# Refining a minibinder against a shikimate dehydrogenase domain

The surface this binder covers runs across a helix and the neighboring strands of its target, the N-terminal substrate-binding domain of a shikimate dehydrogenase from Flavobacteriales. Aromatic and aliphatic side chains fill the middle of the patch, and charged ones line its rim. Every structure and every effect on binding described here is computed, not measured.

Target sequence: MKQYGLIGKTLDHSFSKSYFENKFITEHIQNASYSNFPLESIEEFKLLIKKKTFSGLNITIPYKTSIIPFLDELSDEAKSISAVNTIHFKNDKLIGYNTDYHRLS

Starting binder: SEERRRRLREVEREARRRRERRRAEAGESASEEEEEEIEEEFVWLLIMLYGFAGSDSSVDEVLRFLRQ

Modelled complex:
Amino acid sequence: MKQYGLIGKTLDHSFSKSYFENKFITEHIQNASYSNFPLESIEEFKLLIKKKTFSGLNITIPYKTSIIPFLDELSDEAKSISAVNTIHFKNDKLIGYNTDYHRLS
Amino acid sequence: SEERRRRLREVEREARRRRERRRAEAGESASEEEEEEIEEEFVWLLIMLYGFAGSDSSVDEVLRFLRQ
Repeated sequence: MKQYGLIGKTLDHSFSKSYFENKFITEHIQNASYSNFPLESIEEFKLLIKKKTFSGLNITIPYKTSIIPFLDELSDEAKSISAVNTIHFKNDKLIGYNTDYHRLS
Repeated sequence: SEERRRRLREVEREARRRRERRRAEAGESASEEEEEEIEEEFVWLLIMLYGFAGSDSSVDEVLRFLRQ
């Protein structure tokens, strides 16, 4: 089972979970899940990744910048903006990306 | 939000086309491991592209970022 999810502080207004759950059903993907992981502070992230093995995460406000010290590598775009909205877990490394880059000037 | 939903549908179609191409290139004799890798890439593309808001980025452009 591949674990995905959204990291943020208040996630009551997020539709990411329902979007991905519906998408996994309609695409017949049985080995993936997507959940909300609200954190009271970014320091809780390290405990979270000790308890669960993730394949990937999305990151929203307020943690897009403060999560960076916990990551092993950043894409060039994430470095340039100093913000991460996506983490890829590969080969025991956490690689941060920012797919919002093209929205900026 | 209508524009965002339209954009998500376009990105989803691009990701499906890539999955179909990879399955065609692998052929009927593809191993279970190859099929799992193709599916994992598809899910990962959805994860990456869901974060986009108002971008015209394509699946190929996202993959180029990932493979630097």

The binder has three helices. At the start, helix 2 supplies most of the contacts, reaching from the target's Y19 and F20 past Y4 to H88 and Y97, while helix 1 pairs charges with the target's K23 and E27. Each round makes one or two substitutions in the running best and compares the result with it.

## Round 1: Y50W and Q68D

Together, Y50W and Q68D leave the predicted stability of the complex about unchanged. The binder's Y50, on helix 2, packs against the target's S16, Y19 and F20 and hydrogen-bonds to both the side chain and backbone of S16. Tryptophan keeps all of this except the backbone bond, so the site appears to have room for a larger ring. Position 68, the binder's C-terminus, has no steady contact in either form. Neither substitution is kept.

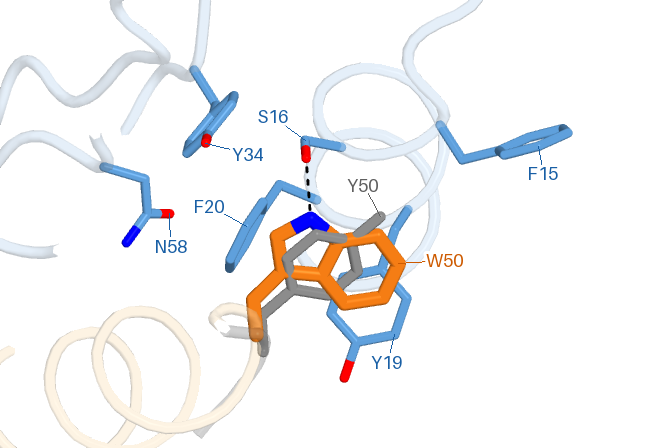
Y50W beside the target's S16, Y19 and F20, with the old side chain in gray, the new one in orange and target residues in blue. Throughout, dashed lines are the polar contacts of just the one model drawn; the discussion ignores those that don't recur across predictions.

## Round 2: E36D

With E36D, predicted binding holds steady. The binder's E36, on helix 2, only grazes the target's K2 and N31, and the shorter aspartate grazes N31 alone. Elsewhere, the binder's Y50 loses its bond to the backbone of the target's S16. Shortening a side chain with so little contact seems to cost little, and the starting design remains the running best.

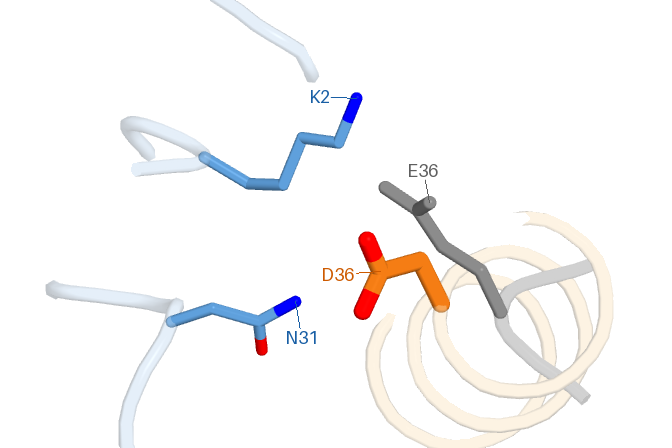
E36D near the target's K2 and N31.

## Round 3: E12K and E39Y

Here is what E12K and E39Y do to this binder: they lower its predicted affinity sharply. The original E12, on helix 1, forms a salt bridge with the target's K23 and a hydrogen bond to Y19, while the binder's E39, on helix 2, rests against the target's I29. The variant cannot be placed on the target with confidence. A lysine facing K23 would turn attraction into repulsion, and a tyrosine might crowd I29, but the effects cannot be separated. Both are dropped.

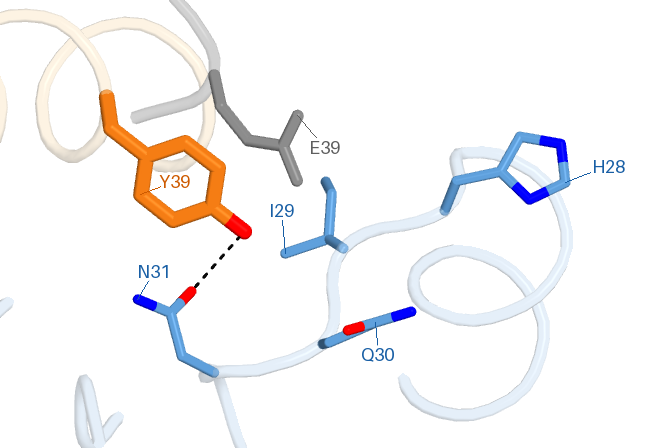
E39Y beside the target's H28, I29, Q30 and N31.

## Round 4: E12D and F65Y

The outcome of E12D and F65Y is a complex predicted to be about as stable as before. Aspartate at binder position 12 keeps the salt bridge to the target's K23, but loses the packing against it and the bond to Y19, and sits near the like-charged E27. On helix 3, the binder's F65 has no steady contact, whereas tyrosine packs against the target's E77 and hydrogen-bonds to it. Gains and losses may cancel, or both may be minor. The running best stays.

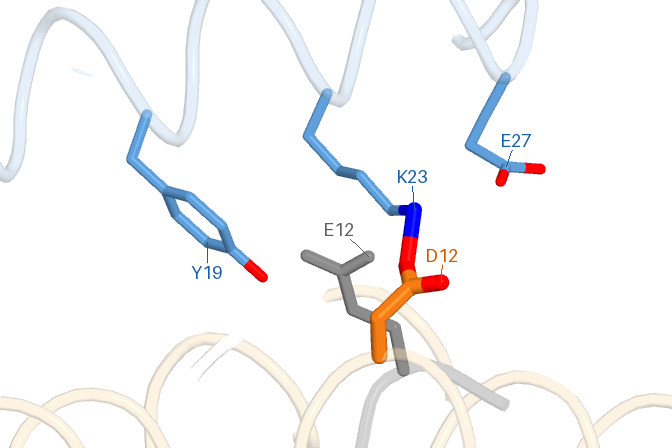
E12D with the target's Y19, K23 and E27.

## Round 5: Q68Y

With Q68Y, modelled binding stays about level. The binder shifts on the target, but its terminal tyrosine finds no steady partner, just like the glutamine it replaces. A large aromatic side chain has little to offer without a surface to lie against, and it is not carried forward.

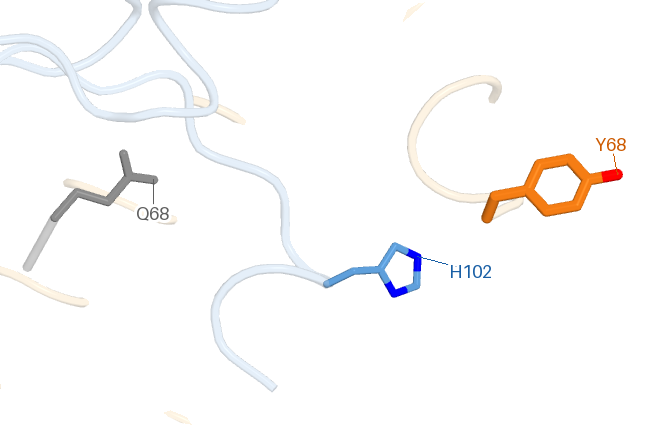
Q68Y near the target's H102, with the old binder laid onto the new pose.

## Round 6: E36D and I47D

E36D and I47D together cause a large drop in predicted affinity. The binder's I47, on helix 2, nestles among the target's Y4, F20 and Y34 and makes a backbone hydrogen bond to N58. No reliable pose emerges for the variant. Since E36D alone made little difference, I47D is the likely cause: burying a carboxylate among aromatic rings strips away its water with little in return. The pair is discarded.

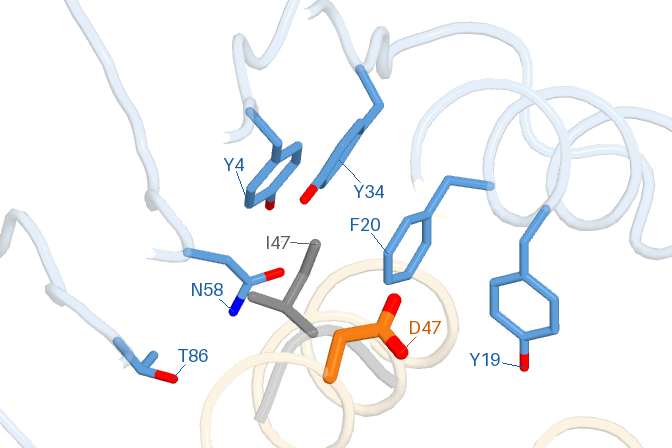
I47D among the target's Y4, F20, Y34 and N58, with the variant laid onto the earlier design's pose.

## Round 7: W44F and Y50D

W44F and Y50D are predicted to stabilize the complex. At position 44 on helix 2, phenylalanine covers the same target residues as tryptophan: T86, I87, H88 and Y97. At position 50, aspartate gives up the tyrosine's contacts with the target's S16 and hydrogen-bonds to Y19 instead, still packing against Y19 and F20.

The pose also shifts. The binder's R19 gains a hydrogen bond to the backbone of the target's E27, and the binder's E40 trades its salt bridge with the target's K2 for a hydrogen bond to S55. The binder's E12 loses its bond to the target's Y19 and its packing on K23. Smaller side chains may let helix 2 settle differently, though neither substitution can be credited alone. Both enter the new running best.

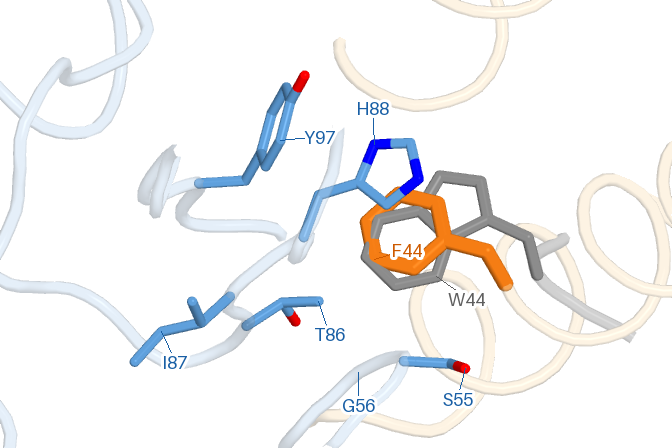
W44F against the target's T86, I87, H88 and Y97.

## Round 8: E39V and F42L

With E39V and F42L, predicted binding weakens greatly. In the running best, E39 only brushes the target's H28 and I29, while F42, also on helix 2, lies against the target's E27 and I29. The variant's position on the target is too uncertain to read contacts from. Leucine may be a poor replacement for the flat ring, and valine favors a helix less than glutamate does, so either could contribute. Neither is kept.

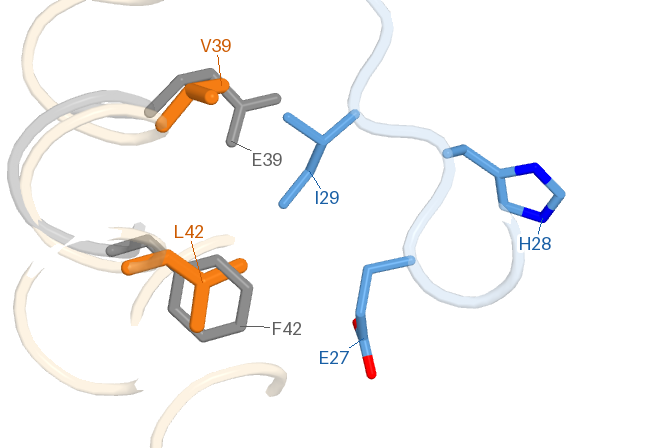
F42L and E39V beside the target's E27, H28 and I29.

## Round 9: V43I

V43I lowers this binder's predicted affinity. Its V43, on helix 2, fits among the target's Y4, F24, I29 and A32. Isoleucine keeps the others but loses A32. The binder's F44 and I47 also lose touch with the target's I87 and L57, respectively, and the binder's R19 loses its backbone bond to the target's E27. The bulkier branched side chain may nudge the helix out of place. Valine stays for the next round.

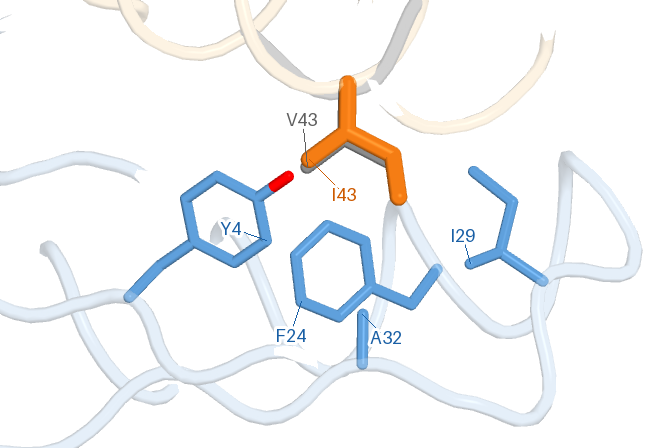
V43I among the target's Y4, F24, I29 and A32.

## Round 10: E36S and V43A

The outcome of E36S and V43A is a strongly destabilized complex in the prediction. Alanine at binder position 43 reaches the target's Y4 and I29 but not F24 or A32, and the binder's I47 slips from the target's L57 and T86. Serine at 36 only skims the target's K2, although the binder's E40 regains its salt bridge to that lysine. An underfilled pocket at 43 is a plausible explanation, but E36S may share the cost. Both are dropped.

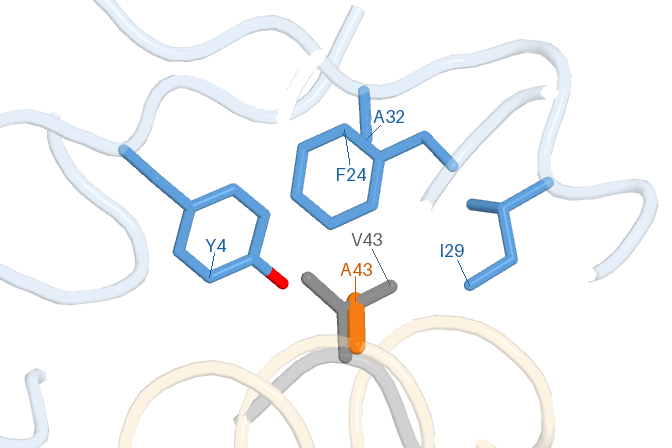
V43A with the target's Y4, F24, I29 and A32.

## Round 11: V43E and E61Q

With V43E and E61Q, predicted binding improves. Glutamate at binder position 43 loses valine's contact with the target's F24, but still packs against Y4, I29 and A32 and adds a hydrogen bond to Y4. Its methylene groups can supply nonpolar contact while its tip meets a polar partner.

On helix 3, the binder's E61 sits close to the target's E77, another negative charge. Glutamine removes that pairing and keeps both the packing on E77 and a bond to the backbone of the target's N98, while giving up contacts with S75, Y97 and T99. Meanwhile, the binder's E36 and E40 both gain salt bridges to the target's K2. Either substitution could account for the improvement, and both join the running best.

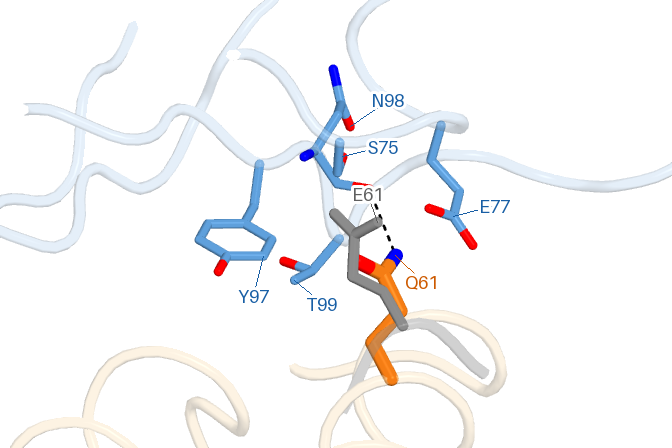
E61Q near the target's S75, E77, Y97, N98 and T99.

## Round 12: F42R

Here is what F42R does: it lowers predicted affinity by a wide margin. Locally the arginine looks well placed, keeping the phenylalanine's contact with the target's I29 and forming a salt bridge and a backbone hydrogen bond with E27. However, the binder's R16 loses its own salt bridge to the target's E27, and the binder's E12 loses the one to the target's K23. The arginine seems to compete with helix 1 for a partner already in use. F42 is retained.

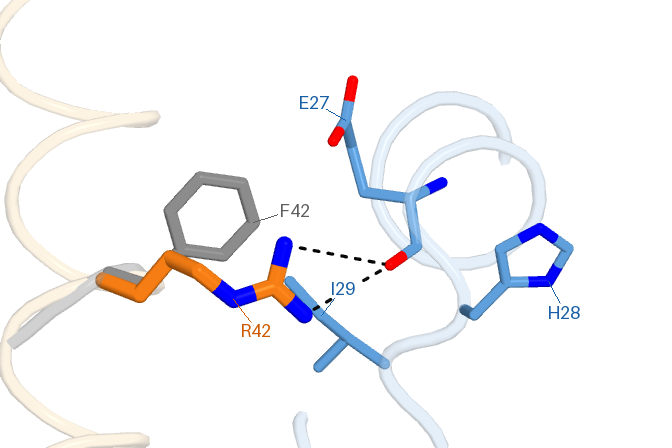
F42R beside the target's E27, H28 and I29.

## Round 13: E43I and I47V

E43I and I47V are predicted to destabilize the complex severely, and the variant has no dependable pose. Isoleucine at binder position 43 cannot make glutamate's hydrogen bond to the target's Y4. Valine at 47 has one carbon fewer to offer the target's Y4, F20 and Y34. Both changes affect the center of the interface, so this round cannot divide the cost between them. The running best is unchanged.

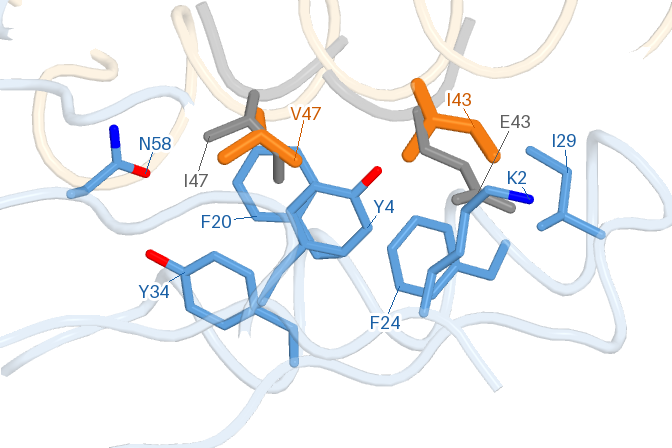
I47V and E43I near the target's Y4, F20, F24, I29 and Y34.

## Round 14: F42R and F44T

With F42R and F44T, computed binding is far weaker. The binder's F44 covers the target's T86, H88 and Y97, a surface that the small, polar threonine would probably leave partly bare. No trustworthy placement is found to confirm this, and F42R already carries a large penalty alone, so the round says little about threonine itself. Neither is adopted.

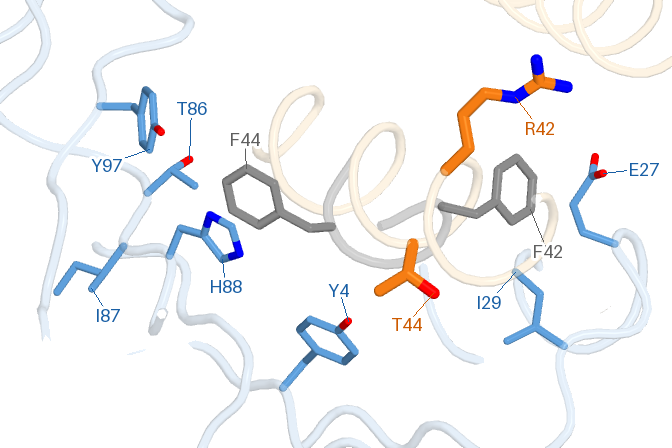
F44T and F42R with the target's E27, I29, T86, H88 and Y97.

## Round 15: E43I

On its own, E43I lowers predicted affinity. Isoleucine picks up the target's F24 but loses A32 and the hydrogen bond to Y4. The binder's E40 also loses its bond to the target's S55, and the binder's D50 its packing on the target's F20. Isoleucine has now fared worse than both valine and glutamate, suggesting that shape and polar pairing matter more here than added hydrophobicity. The drop is milder than in round 13, which hints that I47V added to the loss there. E43 stays.

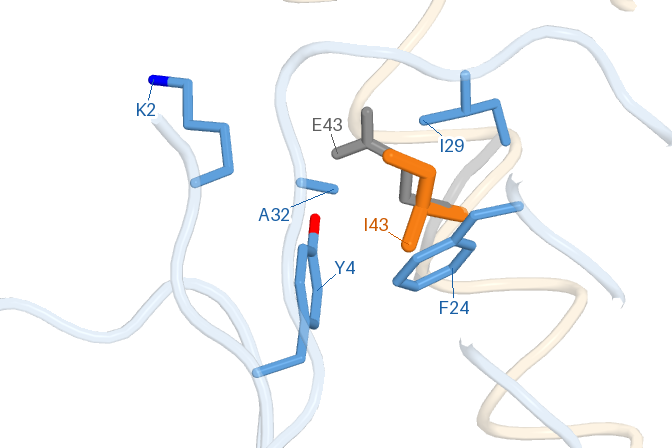
E43I among the target's Y4, F24, I29 and A32.

## Round 16: G51I and S57T

The outcome of G51I and S57T is a much less stable predicted complex. The binder's G51, at the end of helix 2, has no steady target contact. Its S57, on helix 3, packs against the target's T99 and Y101 and hydrogen-bonds to the Y101 backbone. The variant does not settle into a confident position. Isoleucine might hinder the turn out of the helix, or threonine's methyl group might crowd a close contact. Both are dropped.

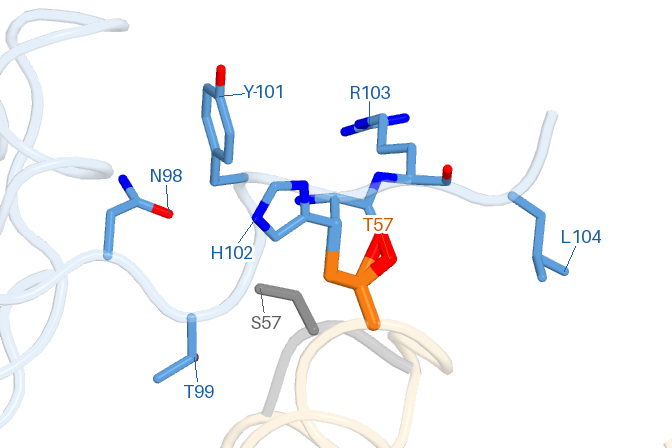
S57T near the target's N98, T99, Y101 and H102.

## Round 17: A53G

With A53G, modelled binding improves. Position 53 lies in the binder's loop between helices 2 and 3, and neither alanine nor glycine makes steady contact with the target, so the contacts do not explain the gain. Glycine allows backbone angles that are unfavorable for alanine and may ease the turn. A53G is carried into the running best.

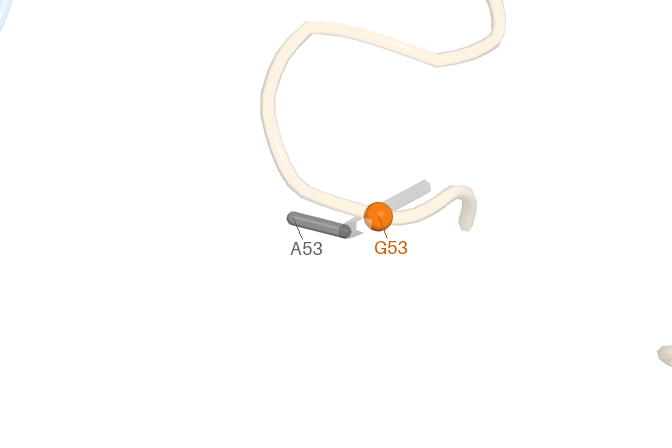
A53G in the binder, with no target residue close enough to be drawn.

## Round 18: F42R

Made in the design that now carries G53, F42R again cuts predicted affinity steeply. As before, the arginine bonds to the target's E27 and packs on I29, while the binder's R16 and E12 lose their salt bridges to the target's E27 and K23. A new salt bridge from the binder's D50 to the target's K23 does not make up the difference. The repeat supports the idea that arginine disrupts the pairings of helix 1, and it is not kept.

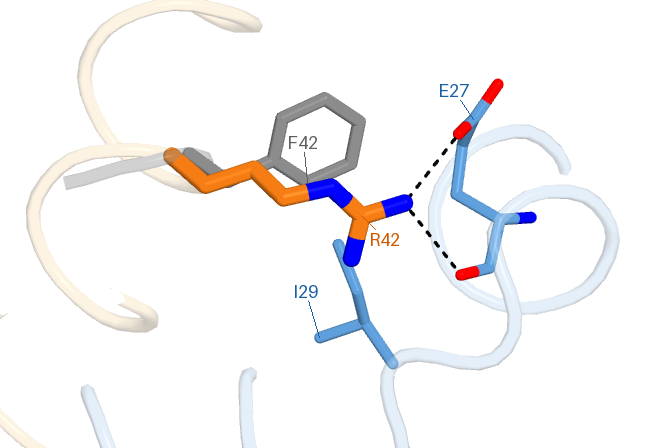
F42R beside the target's E27 and I29.

## The resulting design

The overall best is the design from round 17, carrying V43E, W44F, Y50D, A53G and E61Q. It is predicted to bind far better than the starting design, with a confidently modelled interface.

Final binder: SEERRRRLREVEREARRRRERRRAEAGESASEEEEEEIEEEFEFLLIMLDGFGGSDSSVDQVLRFLRQ

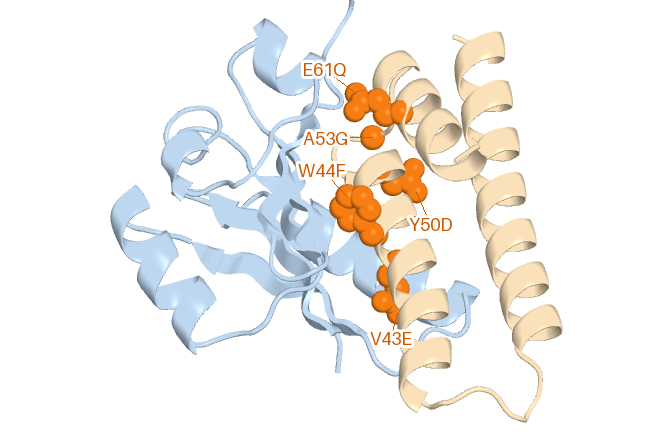
The whole final complex, with the target in pale blue, the binder in pale orange and the side chains that differ from the start as orange spheres.

## What this target wants from a binder

The predictions favor a helix 2 that lays hydrophobic side chains across the middle of the patch: I47 among the target's Y4, F20 and Y34, an aromatic ring at 44 over the target's T86, H88 and Y97, and F42 against the target's E27 and I29. Polar groups suit the spots where a target tyrosine offers a partner, with binder E43 meeting the target's Y4 and binder D50 meeting the target's Y19, although each arrived alongside another substitution.

Around the rim, the favored design pairs charges: binder E12 with target K23, binder R16 with target E27, binder E36 and E40 with target K2, and binder R64 with target E77. It also places a neutral Q61 beside the target's E77, a small S57 against the target's T99 and Y101, and glycine at binder loop position 53.

The clearest things to avoid, according to the predictions, are arginine at binder position 42, isoleucine at 43 and, very likely, aspartate at 47. Paired substitutions also counsel caution over lysine at 12, alanine at 43, valine at 47 and added bulk at 51 or 57. Above all, the predictions favor new contacts that leave the existing ones around them intact.